# Nanobody changes against a fibronectin type-III domain

The target was the fibronectin type-III domain of human Fibronectin type 3 and ankyrin repeat domains protein 1.

Target sequence: PPSKPHPPVVGKVTHHSIELYWDLEKKAKRQGPQEQWFRFSIEEEDPKMHTYGIIYTGYATKHVVEGLEPRTLYRFRLKVTSPSGECEYSPLVSVSTTREP

Starting nanobody, numbered sequentially: QVQLQESGGGLVQAGGSLRLSCAVSGSLSSIDLVGWYRQAPGKQREFVASIDSNGSTMYRDSVKGRFTISRDNAKNTVYLQMNSLKPEDTAVYYCNAIQVRRRGRGGGGEYWGQGTQVTVSS

All structures and binding outcomes described here were computed by a model, and none was measured.

## Val100Leu and Arg101Pro

Together, Val100Leu and Arg101Pro in the binder's CDR3 loop were predicted to be very harmful. In the starting design, Val100 lay against target Ile54, Ile55 and Tyr56, while Arg101 formed a salt bridge with target Glu44 and a backbone hydrogen bond with Ile54. The candidate could not be placed reliably on the target. Proline lacks both a charge and a backbone NH, but the paired changes left its share of the loss unclear.

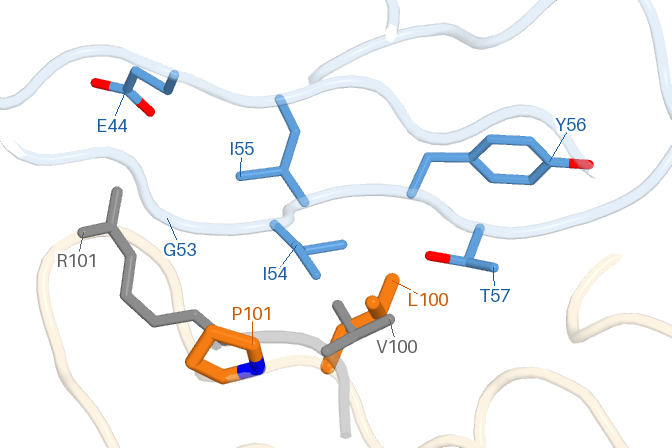
Val100Leu and Arg101Pro near target Glu44 and Gly53 to Thr57, with old side chains gray, new ones orange and target residues blue. The close-ups each come from a single predicted structure, whose polar contacts are dashed; the text counts only contacts that most of the models share.

## Glu110Asp

Glu110Asp in CDR3 left predicted binding essentially unchanged. Glutamate had formed salt bridges with target Arg39 and Lys79, whereas the shorter aspartate paired only with Lys79. Binder Arg101 also lost contact with target Gly53. Keeping the negative charge was apparently enough, and the starting design remained the parent.

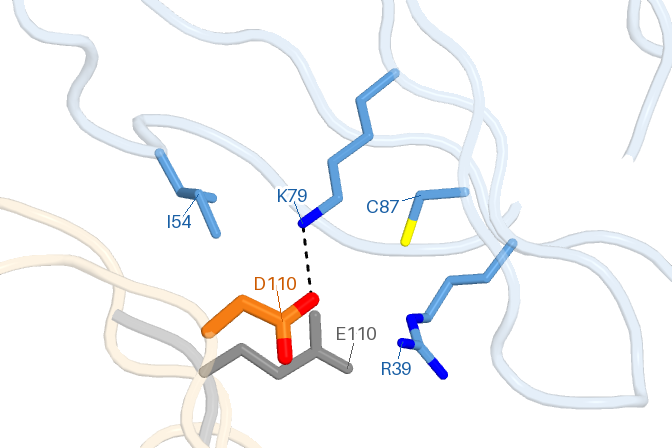
Glu110Asp beside target Arg39, Ile54 and Lys79.

## Gly108Ser and Glu110Asp

Combining Gly108Ser with Glu110Asp in CDR3 improved predicted binding. Gly108 had made no lasting contact, but serine rested against target Gly53 and Ile54 and hydrogen-bonded to the Ile54 backbone. Asp110 paired with target Arg39 and Lys79, and binder Val100 gained contact with target Thr57. Because Glu110Asp alone had been neutral, the gain probably came from serine fastening the loop to the target strand. This candidate became the parent.

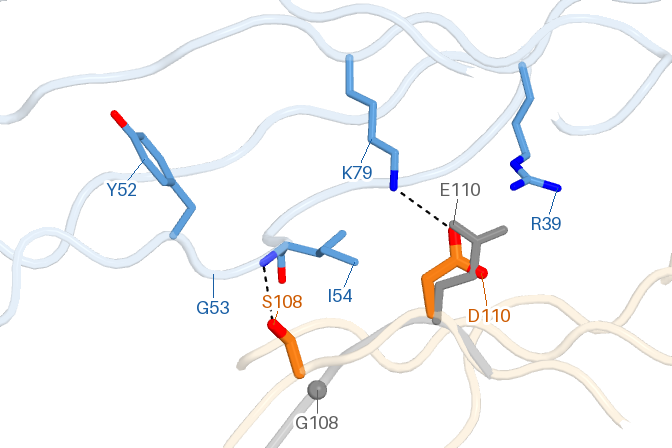
Gly108Ser and Glu110Asp with target Arg39, Gly53, Ile54 and Lys79.

## Ile98Trp and Val100Trp

Predicted affinity was much lower with Ile98Trp and Val100Trp in CDR3. The parent's isoleucine and valine together covered target Arg39 and the strand from Ile54 to Thr57, but the candidate had no dependable bound arrangement. The indole rings may have been too bulky for this closely fitted patch, although neither was tested alone.

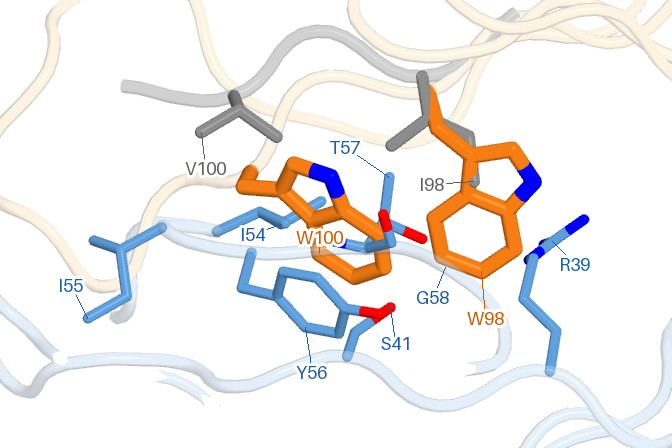
Ile98Trp and Val100Trp overlaid on the parent's pose, near target Arg39 and Ile54 to Thr57.

## Arg103Met

Arg103Met in CDR3 was expected to hurt binding. Arginine had formed a salt bridge with target Glu44 and lain against the loop residues Gly67 and Leu68. Methionine kept only the Gly67 contact, suggesting that a long, flexible side chain could not stand in for the positive charge.

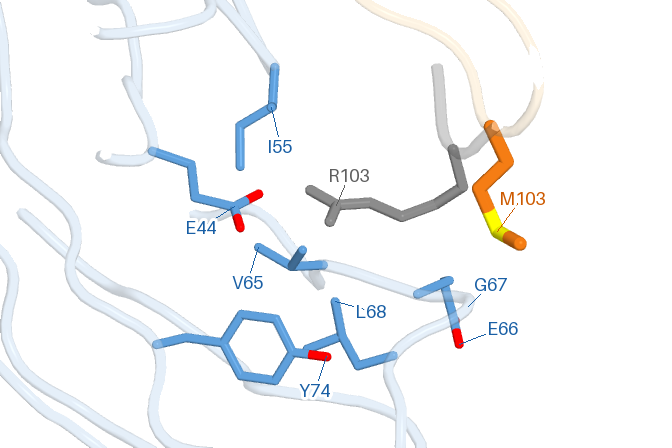
Arg103Met near target Glu44, Gly67 and Leu68.

## Asp110Asn

The predicted effect of Asp110Asn in CDR3 was negative. The salt bridges to target Arg39 and Lys79 gave way to a glancing contact with Lys79. Since asparagine is about the size of aspartate but neutral, the result pointed to charge as the useful property.

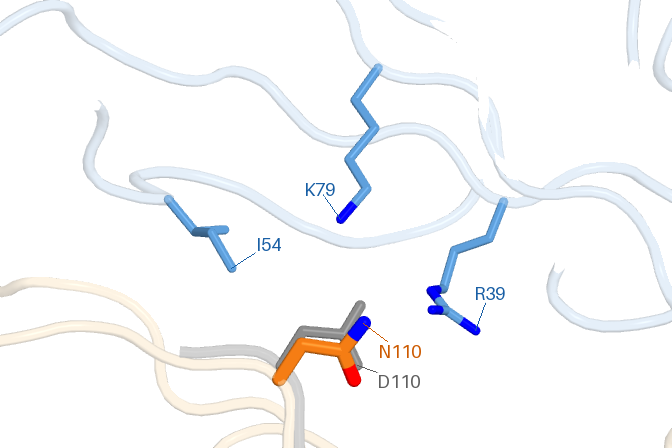
Asp110Asn beside target Arg39, Ile54 and Lys79.

## Asp110Ser

Asp110Ser reduced predicted binding. Where aspartate had paired with target Arg39 and Lys79, serine only brushed Ile54 and Lys79. A small hydroxyl side chain seemed no more able than an amide to replace a carboxylate facing these basic residues.

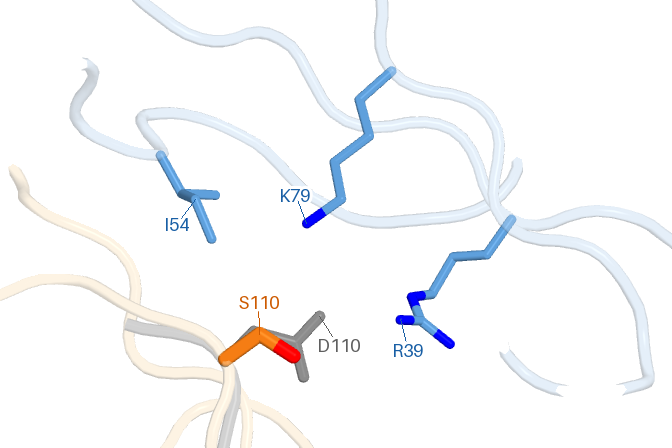
Asp110Ser with target Arg39, Ile54 and Lys79.

## Arg103Tyr

With Arg103Tyr, predicted affinity was lower than the parent's. Tyrosine held no persistent contact, giving up arginine's salt bridge to target Glu44 and its packing against Gly67 and Leu68. As with methionine, the missing positive charge was a likely cause.

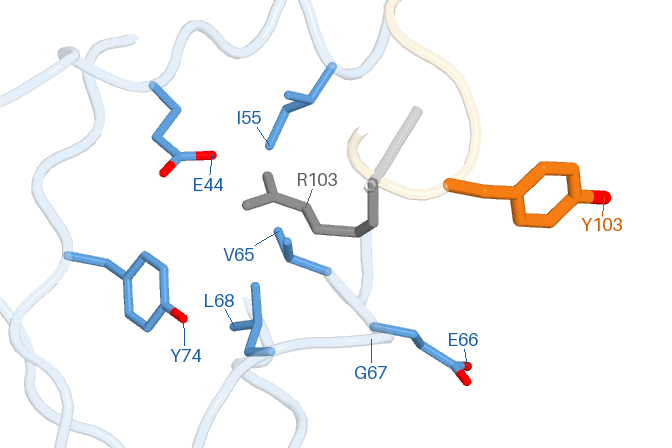
Arg103Tyr near target Glu44, Gly67 and Leu68.

## Arg101Pro

Arg101Pro on its own was predicted to be very harmful. Arginine had supplied a salt bridge to target Glu44 and a main-chain hydrogen bond to Ile54, and with proline no reliable complex emerged. Proline probably disrupted the backbone pairing as well as removing the charge. This change was sufficient to explain the earlier result with Val100Leu, leaving the effect of leucine unknown.

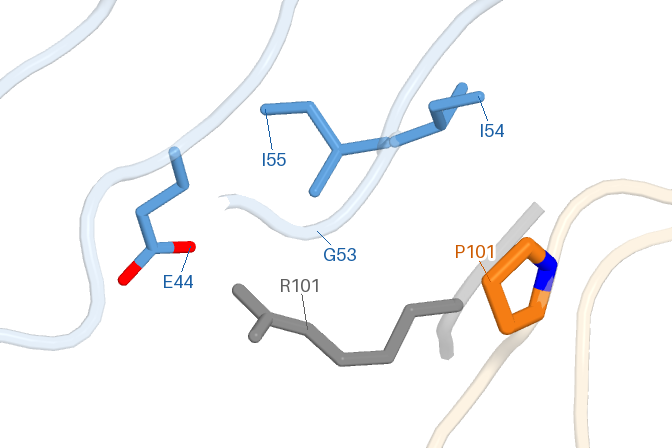
Arg101Pro beside target Glu44, Gly53, Ile54 and Ile55.

## Asp32Gln

Asp32Gln in CDR1 was predicted to be helpful. Aspartate had only grazed target Thr57, whereas glutamine settled against it, perhaps because a longer, neutral side chain reached the threonine more easily and cost less to shield from water. Elsewhere, binder Phe47 gained contact with target Glu35, and binder Val100 lost contact with target Tyr56. The change was carried forward.

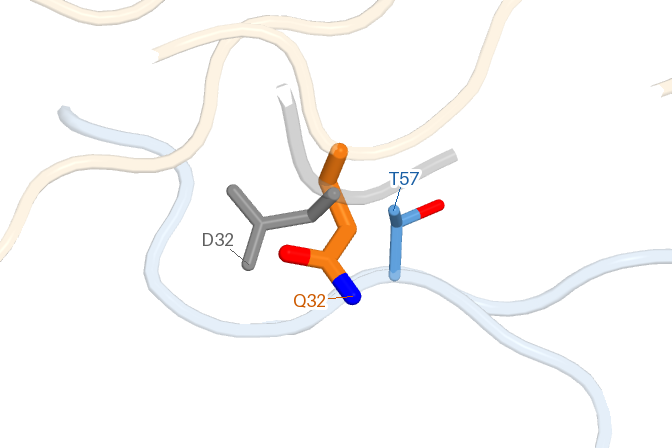
Asp32Gln next to target Thr57.

## Ser108Val

Ser108Val in CDR3 sharply reduced predicted binding. Serine had fitted against target Gly53 and Ile54 and hydrogen-bonded to the backbone there, while the valine candidate's position on the target was uncertain. Valine has no hydroxyl, and its branched side chain may have crowded a site very close to the target's main chain.

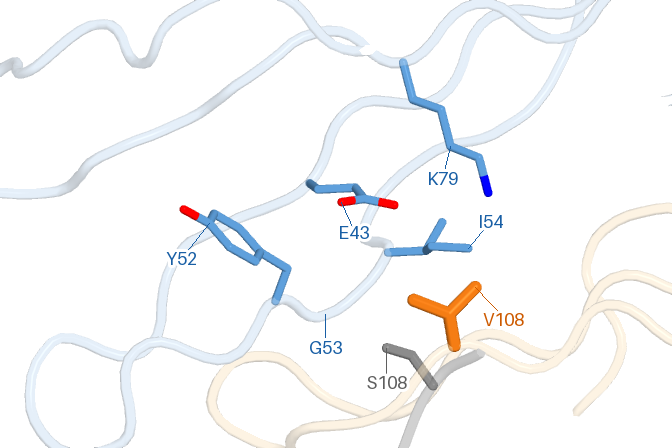
Ser108Val near target Tyr52, Gly53 and Ile54.

## Leu33Tyr

Predicted affinity was higher with Leu33Tyr in CDR1. Tyrosine preserved leucine's packing against target Arg39 and added a hydrogen bond to it. An aromatic ring bearing a hydroxyl can offer arginine both a flat surface and a polar partner, which plausibly explained the gain. This candidate became the parent.

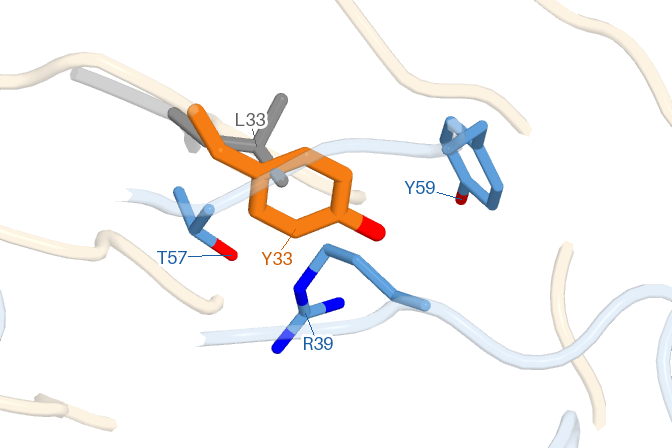
Leu33Tyr with target Arg39, Thr57 and Tyr59.

## Tyr33Leu and Gly109Ala

The predicted effect of Tyr33Leu in CDR1 with Gly109Ala in CDR3 was strongly negative. In the parent, Tyr33 hydrogen-bonded to target Arg39 and Gly109 lightly touched target Ile54. The candidate yielded no trustworthy binding geometry. Restoring leucine merely recreated the previous parent, which had a defined interface, so Gly109Ala was the likelier cause of so large a loss. The loop may have needed glycine's small size or backbone freedom.

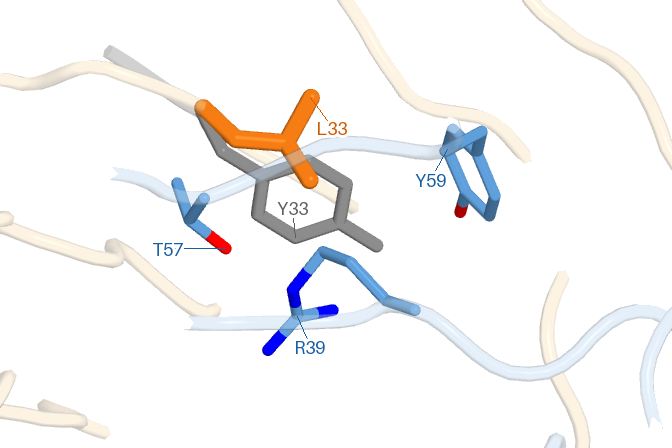
Tyr33Leu overlaid on the parent's pose, near target Arg39, Thr57 and Tyr59.

## Val100Ala and Ser108Gly

Val100Ala and Ser108Gly, both in CDR3, were together expected to hurt binding greatly. Valine's packing against target Ile54 and Ile55 shrank to a faint contact with Ile54, and glycine lost serine's hold on target Gly53 and Ile54. A new hydrogen bond from binder Gln32 to target Thr57 did not make up the difference. Both changes appeared to loosen the loop from the same strand, but their contributions could not be separated.

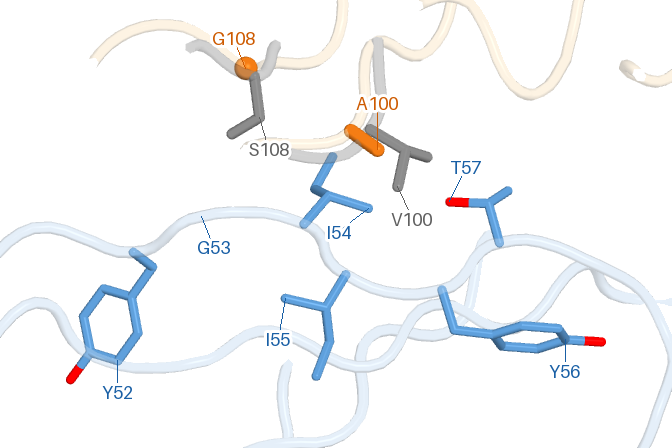
Val100Ala and Ser108Gly along target Tyr52 to Thr57.

## Ile98Pro

Ile98Pro in CDR3 made predicted affinity far lower. Isoleucine had spanned target Arg39, Ile54 and Thr57, and the proline candidate found no well-defined place on the target. Proline probably removed much of that packing surface and may also have distorted the backbone near the base of the loop.

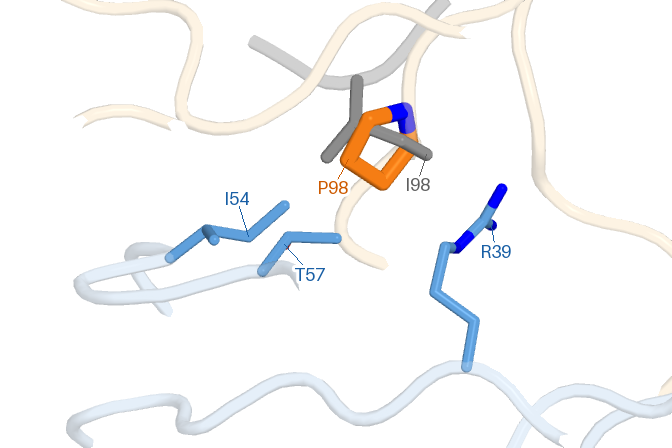
Ile98Pro among target Arg39, Ile54 and Thr57.

## Ser108Tyr

Ser108Tyr was predicted to be highly harmful. Tyrosine lay against target Tyr52 instead of Gly53 and Ile54, and the hydrogen bond to the Ile54 backbone disappeared. Its hydroxyl presumably sat too far out to serve as serine's had. Taken with the valine result, this suggested room for only a small residue.

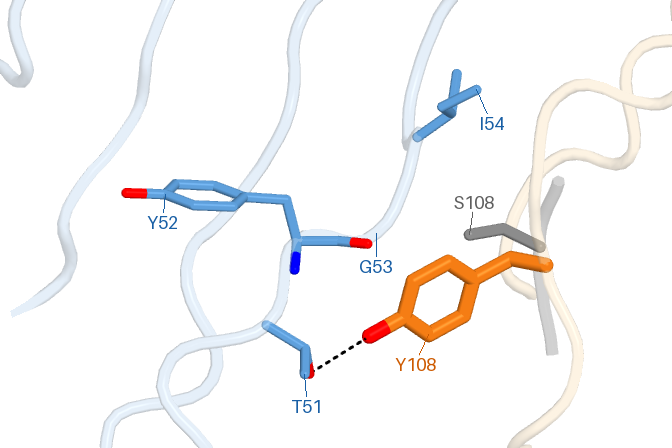
Ser108Tyr near target Tyr52, Gly53 and Ile54.

## Val100Ile

Val100Ile was predicted to be harmless, with no clear benefit. Isoleucine contacted target Ile54 and Ile55 just as valine had, so this hydrophobic patch seemed to accept the extra carbon without gaining from it. The parent kept valine.

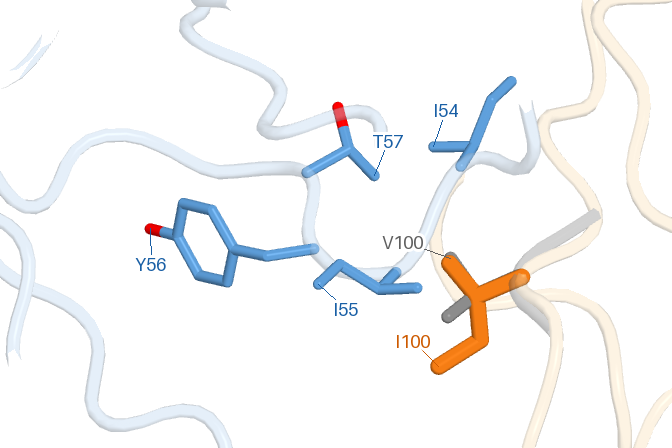
Val100Ile beside target Ile54 to Thr57.

## Tyr59Leu and Asn96Ala

Predicted binding was greatly reduced by the binder changes Tyr59Leu in CDR2 and Asn96Ala in CDR3. Position 59 traded a marginal contact with target Gln34 for one with Glu35, and position 96 lost its slight contact with target Arg39. Binder Ile98 also stopped packing against Arg39. These small shifts did not fully explain the loss, and either original residue might have supported the binder's own loops.

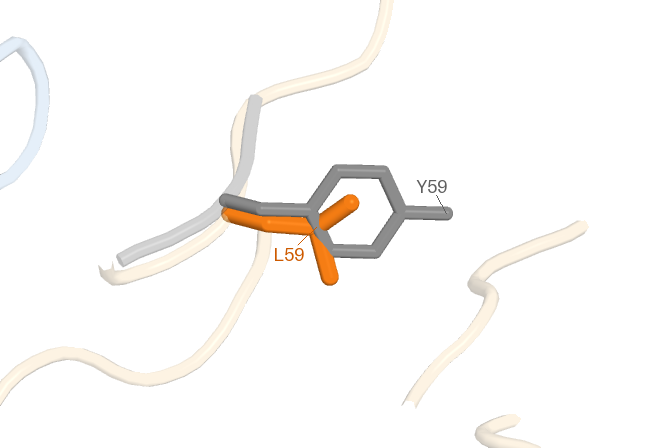
The binder's Tyr59Leu change, with no target residue close enough to be drawn.

## Asp110Lys

Asp110Lys had a strongly negative predicted effect. In this parent, aspartate formed a salt bridge with target Lys79, and the lysine candidate could not be positioned with confidence. Repulsion from target Lys79 and nearby Arg39 would fit the whole series at this position, in which acidic residues were favored, neutral ones cost predicted binding and a basic one cost much more.

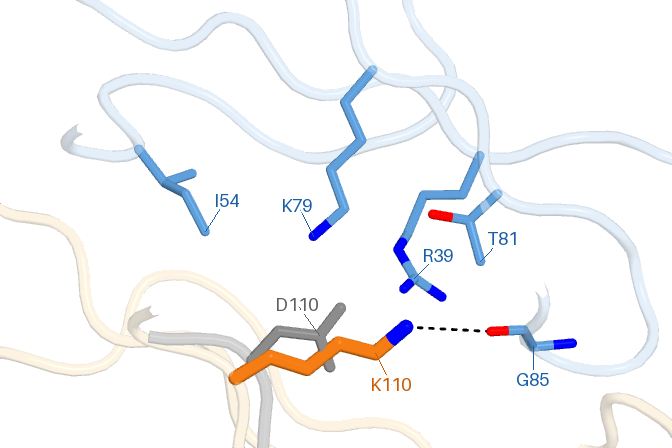
Asp110Lys near target Arg39, Ile54 and Lys79.

## Final design

The best design carried Asp32Gln, Leu33Tyr, Gly108Ser and Glu110Asp. Its predicted binding was greatly improved over the start, and its interface was modelled with confidence.

Final sequence: QVQLQESGGGLVQAGGSLRLSCAVSGSLSSIQYVGWYRQAPGKQREFVASIDSNGSTMYRDSVKGRFTISRDNAKNTVYLQMNSLKPEDTAVYYCNAIQVRRRGRGGSGDYWGQGTQVTVSS

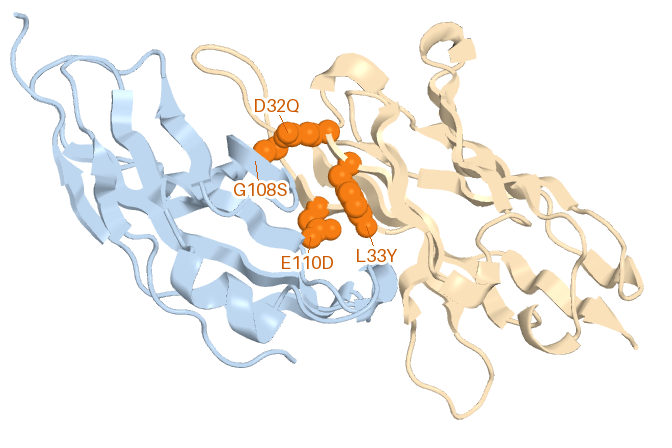
The whole final complex, with the target pale blue, the binder pale orange and side chains that differ from the start as orange spheres.

## What the predictions favored

The predictions favored a CDR3 lying closely along the target strand from Gly53 to Thr57. Binder positions 98 and 100 suited medium-sized aliphatic side chains, with isoleucine at 98 and valine or isoleucine at 100. The binder's Arg101 main chain and small, polar Ser108 supplied hydrogen bonds to the target's Ile54 backbone.

Complementary charges flanked this patch. Binder Arg101 and Arg103 faced target Glu44, and an acidic residue at binder position 110 faced target Lys79 and sometimes Arg39. In CDR1, glutamine at 32 was preferred against target Thr57 and tyrosine at 33 against target Arg39. Binder framework residues, including Tyr37, Arg45 and Phe47, contacted target Pro83 to Gly85, but their preferences were not tested.

The predictions argued against proline at binder positions 98 or 101, tryptophans at 98 and 100 together, valine or tyrosine at 108, uncharged residues at 103 and 110, and especially a positive charge at 110. Less directly, they favored keeping binder Gly109 and the Tyr59 and Asn96 pair, even though these residues made little contact with the target.